Side-chain replacements in a nanobody against a Ruminococcus STAS-like protein

The nanobody covered a patch of the Ruminococcus STAS-like domain-containing protein where a strand runs through a short loop into a helix, presenting a mixture of nonpolar, polar and charged groups.

Target sequence: MNENTTNIIVKDYINKTQAITTADAEIIFKVISSIFDKSENVKLDFSDLNLVLSCFLNRAVGDLYGKYSNDFIKEHLSFSNVTDSDAIILKNVVDRAKDYYKDEDKAKERLKEAFNDD

Starting nanobody: QVQLQESGGGLVQAGGSLRLSCAASGGTSSLNLMGWFRQAPGKEREFVAASRIGSGNTYYADSVRGRFTISRDNAKNTVYLEMNSLKPEDTAVYYCAATERKELLDFLLGRNNFWGQGTQVTVSS

Here is the predicted structure of the unmutated complex.
């Protein structure tokens, strides 16, 4: 168990029990990012959520893979109280995000090589 | 210490079937999930299927849904993976996994899993 772990209860931050919109996901993404920028840990707590959609998870969690390395996220992000059905959705979101941002990095590298021949 | 032993791997033609077995021993009363992962050459280990001990609920990766079936013999602490309609893309080392963690997500992410040694499955075209 890491020291300096912030427990983010999702329903408390979005003030509702349905995690469905990207606007609400933005709240979670920004709080996680602010903690990660201090190299501290987050536990994302799914207590009392009635519905969780992949679009919410893509923005709140998936997009983290565009800002932080896979190893950093593995070390600093944990989850609690995730139902079995939500776990499958989250796993798919994470796997797709890793692939997406891996391909994006390759595209950025090719653009840098094309423009930065110096 | 929980120990997992896989068996049943082998060579099969595309469209064929195999049945894998995984026997668990040593401290198995605290297990919450058992299942299967696989690793193809040059790829990361990926989830295949899981069964929740107790409820018997099952979960599958999208790539195997409808073709693979996980089942469990509680009396023998053994899980099975029935693999049908096999494709060359299913070629991998198949690992049995188990966890004492309650959360399915921890199992899917490979956190604190017990692992078997693996059994090779090869699907020829």
């Amino acid at each position: 168990m890491n020291e300096n772990t912030t427990n983010i209860i999702v329903k408390d931050y979005i003030n509702k029990t349905q995690a469905i919109t990207t606007a609400d996901a933005e709240i979670i993404f920004k709080v996680i990012s602010s903690i990660f920028d201090k190299s501290e840990n987050v536990k994302l707590d799914f207590s009392d959520l009635n519905l969780v959609l992949s679009c919410f998870l893509n923005r709140a969690v998936g997009d983290l893979y565009g800002k932080y390395s896979n190893d950093f996220i593995k070390e600093h992000l944990s989850f609690s109280n995730v139902t079995d059905s939500d776990a499958i959705i989250l796993k798919n979101v994470v796997d797709r995000a890793k692939d997406y941002y891996k391909d994006e990095d390759k595209a950025k590298e090719r653009l840098k090589e094309a423009f930065n021949d110096d | 210490q929980v120990q997992l032993q896989e068996s049943g791997g082998g060579l099969v033609q595309a469209g064929g079937s195999l049945r894998l077995s995984c026997a668990a021993s040593g401290g198995t009363s605290s297990l919450n999930l058992m299942g299967w992962f696989r690793q193809a050459p040059g790829k990361e280990r990926e989830f295949v299927a899981a069964s929740r001990i107790g409820s018997g609920n099952t979960y599958y990766a999208d790539s195997v849904r409808g073709r693979f079936t996980i089942s469990r013999d509680n009396a023998k602490n053994t899980v099975y993976l029935e693999m049908n309609s096999l494709k060359p893309e299913d070629t991998a080392v198949y690992y049995c996994a188990a966890t004492e963690r309650k959360e399915l997500l921890d199992f899917l992410l490979g956190r604190n899993n017990f692992w078997g040694q693996g059994t090779q499955v090869t699907v020829s075209s």

All structures were predicted, and the effect of each replacement was judged from a computed rating of the interface, with nothing measured. Numbering is sequential along each chain and follows no antibody scheme.

At the start, Arg52 and Tyr59 of the binder's CDR2 made a salt bridge and a hydrogen bond, respectively, to target Asp84. In CDR3, Leu104, Leu105 and Leu108 clustered around target Ala87, while Glu103 and Arg111 hydrogen-bonded to the target backbone.

1. The mutant p.Leu104Arg scored far below the starting design, which remained the parent. Leucine had rested against Asp84, Ala87 and Ile88 of the target helix. Arginine gave no reliable docking, so its contacts could not be read, but a long, charged side chain probably suited this partly nonpolar spot poorly, despite the nearby aspartate.

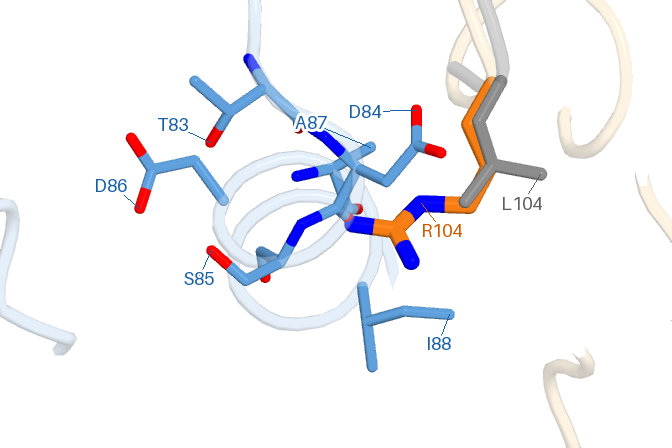
Replacement p.Leu104Arg overlaid on the parent's pose near target Asp84, Ala87 and Ile88, with the old side chain gray, the new one orange and target residues blue. Each close-up shows one of several predicted models, with close polar atoms joined by dashes; the text counts only contacts that most of the models share.

2. With p.Leu108Gln, predicted affinity decreased sharply. Leucine had covered target Ala87, Ile88 and Lys91, whereas glutamine kept only Lys91. Binder Asp62 gained a hydrogen bond to target Asn92, which apparently could not make up for the lost nonpolar packing.

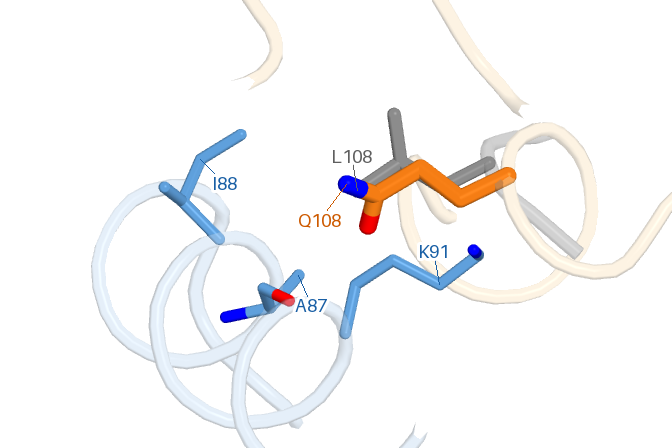
Replacement p.Leu108Gln beside target Ala87, Ile88 and Lys91.

3. The replacement p.Leu104Met ranked higher and was carried forward. Methionine met the same target residues as leucine: Asp84, Ala87 and Ile88. Elsewhere in the binder, framework Phe47 reached target Ile88 and Leu109 reached target Lys91, while Leu105 left target Val82 and Arg111 lost its bond to the target's Leu77 backbone. A flexible but still nonpolar side chain may have let its neighbours settle more favorably.

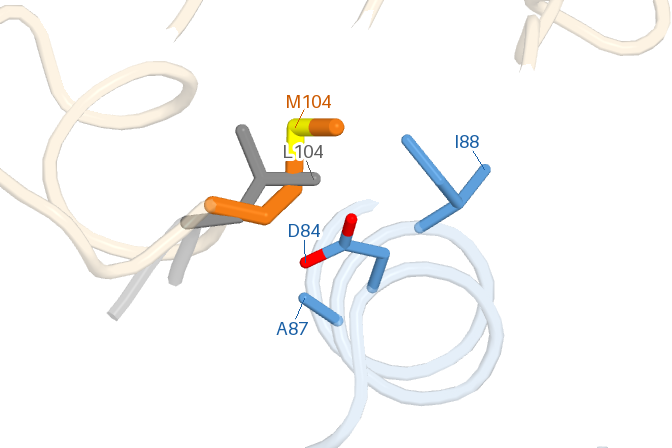
Replacement p.Leu104Met with target Asp84, Ala87 and Ile88.

4. Computed binding went down when p.Glu103Leu was made in the Met104 parent. Glutamate had only grazed target Val82 in this parent, and leucine found no consistent partner. The contacts did little to explain the loss.

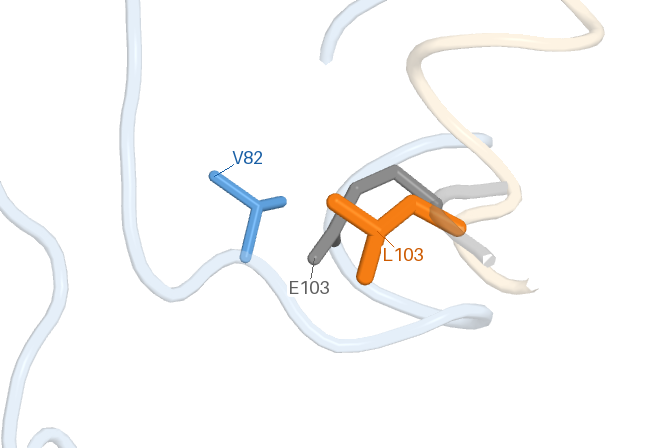
Replacement p.Glu103Leu near target Val82.

5. The mutant p.Leu108Val scored about level with the parent and was not kept. The shorter valine held target Lys91 but gave up Ala87 and Ile88. Binder Leu109 also left Lys91, and binder Asp62 bonded to target Asn92. Glutamine had lost the same direct contacts at far greater cost, so polarity may have been its real liability, although the parents differed.

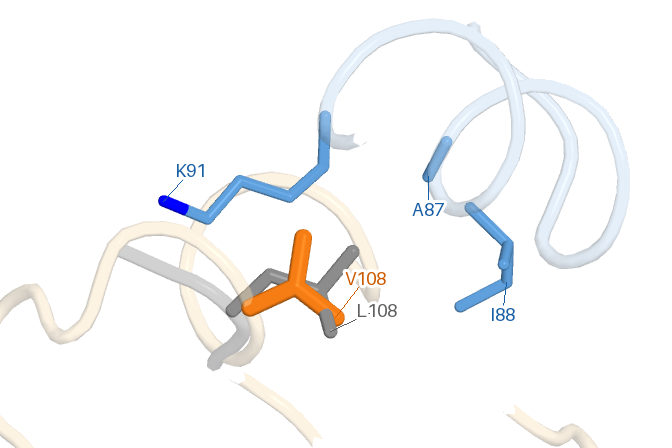
Replacement p.Leu108Val with target Ala87, Ile88 and Lys91.

6. Predicted affinity increased with p.Leu105Tyr, which joined Met104 in the parent. Tyrosine retained leucine's contacts with target Phe79, Ala87 and Leu90 and added Lys91, and binder Glu103 recovered a hydrogen bond to the backbone of target Asn81. The ring plausibly covered more of the nonpolar surface between strand and helix, to which a lysine's methylene groups can contribute.

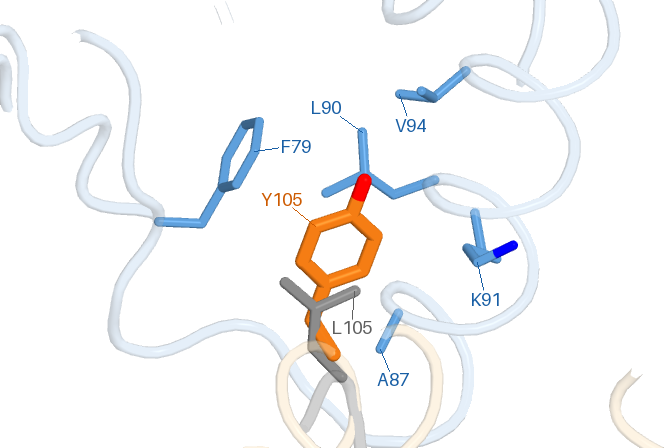
Replacement p.Leu105Tyr among target Phe79, Ala87, Leu90, Lys91 and Val94.

7. By the score, p.Arg52Tyr was far inferior to the new parent. Arginine had formed the salt bridge with target Asp84, which a neutral phenol cannot reproduce. The mutant could not be placed on the target with confidence, suggesting that the charge pair helped anchor the nanobody.

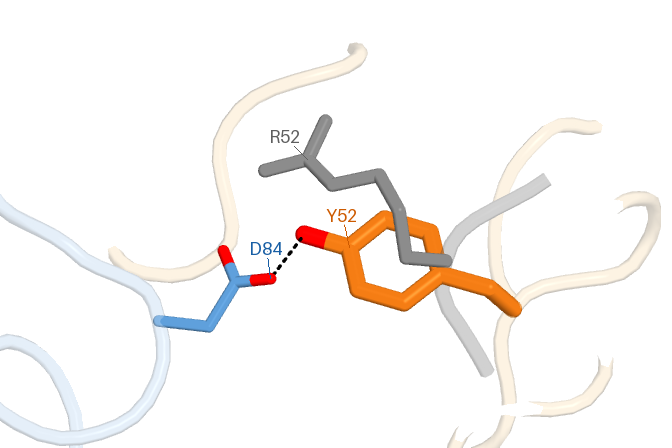
Replacement p.Arg52Tyr with target Asp84.

8. Computed binding was essentially unchanged by p.Leu108Ile, and the parent kept its leucine. Both isomers lay against target Ala87, Ile88 and Lys91. Binder Phe47 took over from Leu109 in contacting Lys91, and binder Asp62 bonded to target Asn92, in what seemed an even exchange.

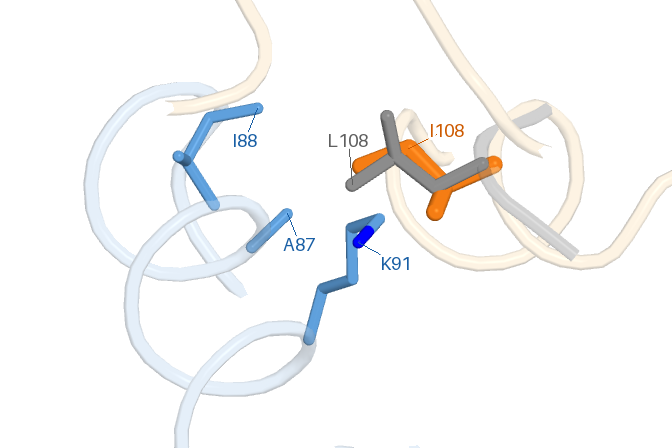
Replacement p.Leu108Ile beside target Ala87, Ile88 and Lys91.

9. The mutant p.Leu108Trp ranked lower than the parent. Tryptophan kept leucine's partners, and binder Lys102, Glu103 and Arg111 gained hydrogen bonds to the target. However, binder Met104 and Tyr105 both lost target Ala87, and Phe47 lost target Ile88. The bulky indole probably crowded its neighbours off the helix.

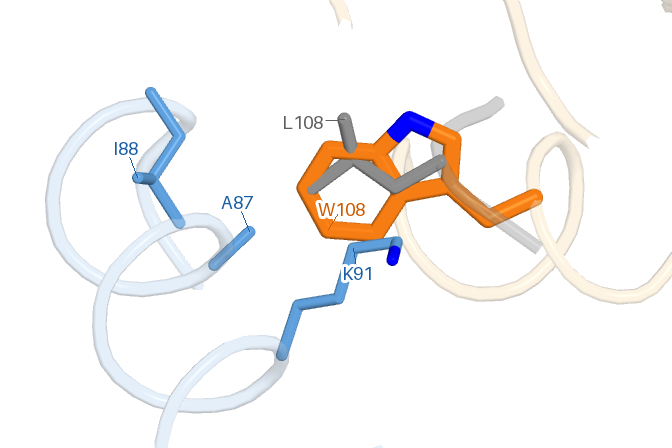
Replacement p.Leu108Trp against target Ala87, Ile88 and Lys91.

10. With p.Arg52His, computed binding went down steeply. The salt bridge to target Asp84 gave way to a glancing contact, and binder Glu103 lost its bond to the target's Asn81 backbone. Histidine is shorter than arginine and mostly neutral, so, like tyrosine, it presumably could not supply the charge that this aspartate favored.

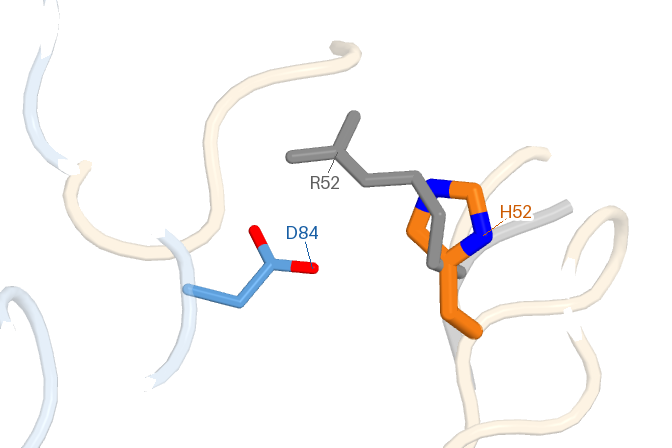
Replacement p.Arg52His near target Asp84.

11. The replacement p.Tyr105Glu scored far below the parent. Glutamate kept target Phe79 but lost Ala87, Leu90 and Lys91. Binder Glu103 and Leu109 also let go of target Asn81 and Lys91, respectively, although Asp62 bonded to target Asn92. A carboxylate is costly to strip of water, and this nonpolar site likely offered little in return.

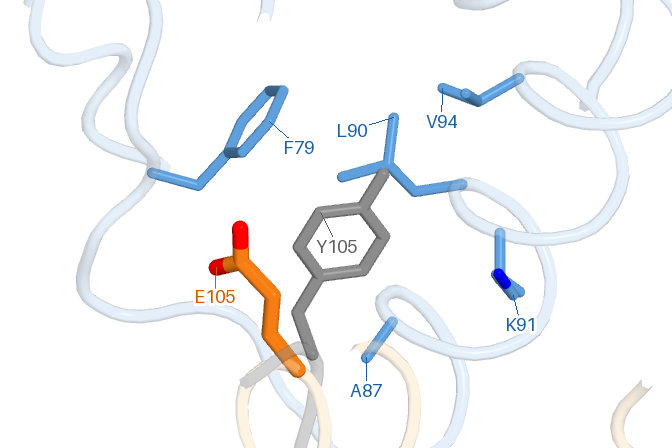
Replacement p.Tyr105Glu with target Phe79, Ala87, Leu90, Lys91 and Val94.

12. The mutant p.Tyr105Ile was superior by the score and became the parent, still carrying Met104. Isoleucine kept target Phe79, Ala87, Leu90 and Lys91 and added Val82. Binder Glu103 and Arg111 gained hydrogen bonds to the backbone of target Val82 and Lys74, respectively, while Leu109 moved from target Lys91 to Phe79. The compact, beta-branched side chain may have seated CDR3 more snugly along the strand and loop.

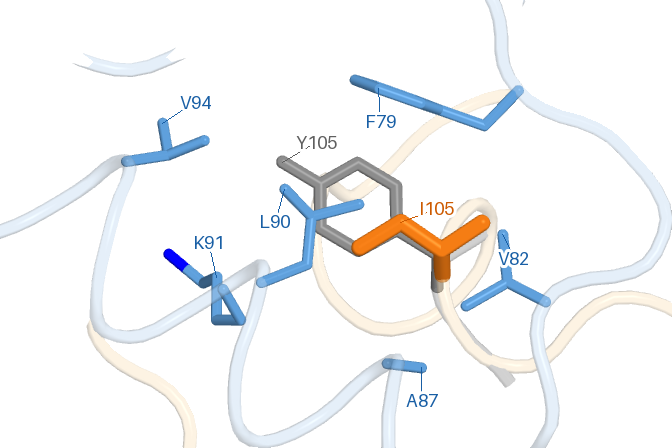
Replacement p.Tyr105Ile among target Phe79, Val82, Ala87, Leu90 and Lys91.

13. Predicted affinity decreased greatly with p.Ile105Gly. Of isoleucine's broad footprint, only a faint contact with target Ala87 remained. The pose shifted, and although binder Met104 picked up target Ile88, Glu103 lost its hold on target Ser80, Asn81 and Val82. Removing the side chain probably both emptied the site and loosened CDR3.

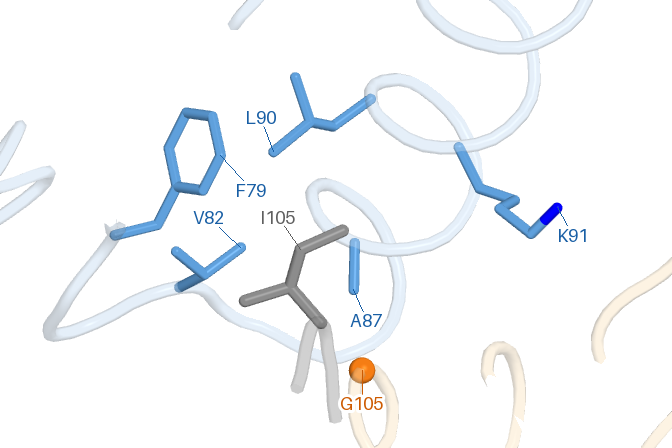
Replacement p.Ile105Gly with target Phe79, Val82, Ala87, Leu90 and Lys91.

14. The replacement p.Ile105Met ranked far lower than the parent. Methionine touched target Phe79, Ala87 and Leu90 but missed Val82 and Lys91. Binder Phe47 reached Lys91, but Glu103 again came away from target Ser80, Asn81 and Val82. Shape therefore seemed to matter here as well as hydrophobicity.

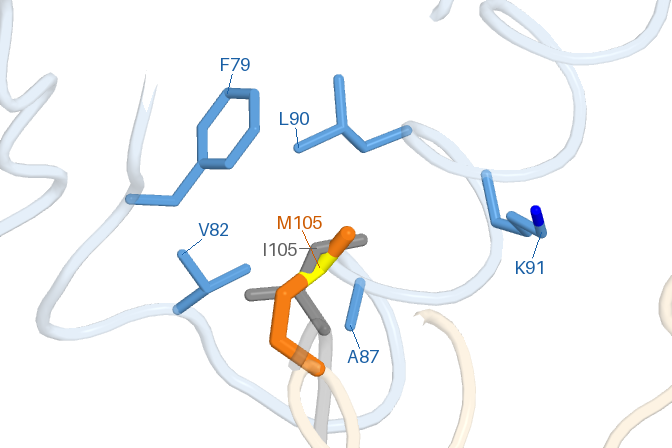
Replacement p.Ile105Met beside target Phe79, Val82, Ala87, Leu90 and Lys91.

15. By the score, p.Leu108Tyr was much inferior to the parent. Tyrosine preserved the contacts with target Ala87, Ile88 and Lys91, but binder Phe47 and Tyr59 both lost Ile88, with Phe47 moving to Lys91. Binder Arg111 traded its hydrogen bond to target Lys74 for simple packing. As with tryptophan, a ring here appeared to displace its neighbours.

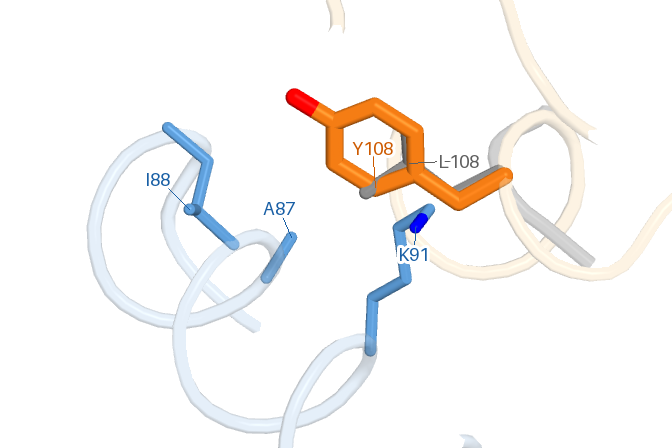
Replacement p.Leu108Tyr against target Ala87, Ile88 and Lys91.

16. Made again, now in the Ile105 parent, p.Leu108Ile scored far below it. Isoleucine kept target Ala87 and Lys91 but this time lost Ile88, while binder Phe47 and Asp62 again reached target Lys91 and Asn92. Valine had lost Ile88 harmlessly in an earlier parent, so that contact alone hardly explained the drop. Since the same replacement had been neutral alongside Tyr105, tolerance at position 108 appeared to depend on position 105.

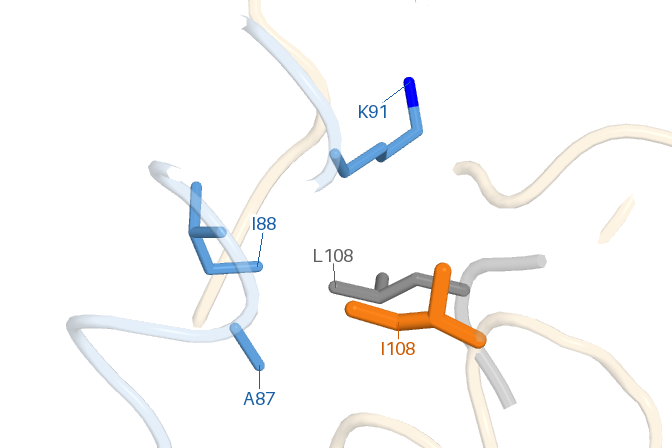
Replacement p.Leu108Ile with target Ala87, Ile88 and Lys91.

The best design was mutant 12, which carried p.Leu104Met and p.Leu105Ile relative to the start. It scored far above the starting nanobody, and its interface was predicted with confidence.

Final nanobody: QVQLQESGGGLVQAGGSLRLSCAASGGTSSLNLMGWFRQAPGKEREFVAASRIGSGNTYYADSVRGRFTISRDNAKNTVYLEMNSLKPEDTAVYYCAATERKEMIDFLLGRNNFWGQGTQVTVSS

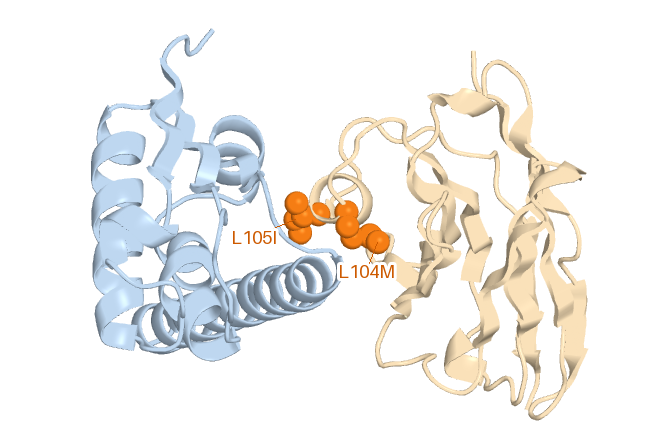
The final complex, with the target pale blue, the binder pale orange and the changed side chains, Met104 and Ile105, as orange spheres.

Overall, the predictions favored a closely fitted nonpolar CDR3 core with polar anchors around it. Binder position 105 did best with isoleucine, spanning target Phe79, Val82, Ala87, Leu90 and Lys91. Position 104 preferred methionine beside target Asp84 and Ala87, and nothing tried at 108 bettered leucine over target Ala87, Ile88 and Lys91. Target Asp84 called for arginine at binder position 52, accompanied by Tyr59. Binder Glu103 and Arg111 supplied hydrogen bonds to the target backbone, and Phe47 and Leu109 extended the packing, although of these four only Glu103 was varied.

The predictions disfavored arginine at 104, glutamate, glycine or methionine at 105, glutamine or large aromatics at 108, leucine at 103, and loss of the salt bridge at 52. They also argued against assuming that a conservative replacement tolerated in one parent would be tolerated in the next.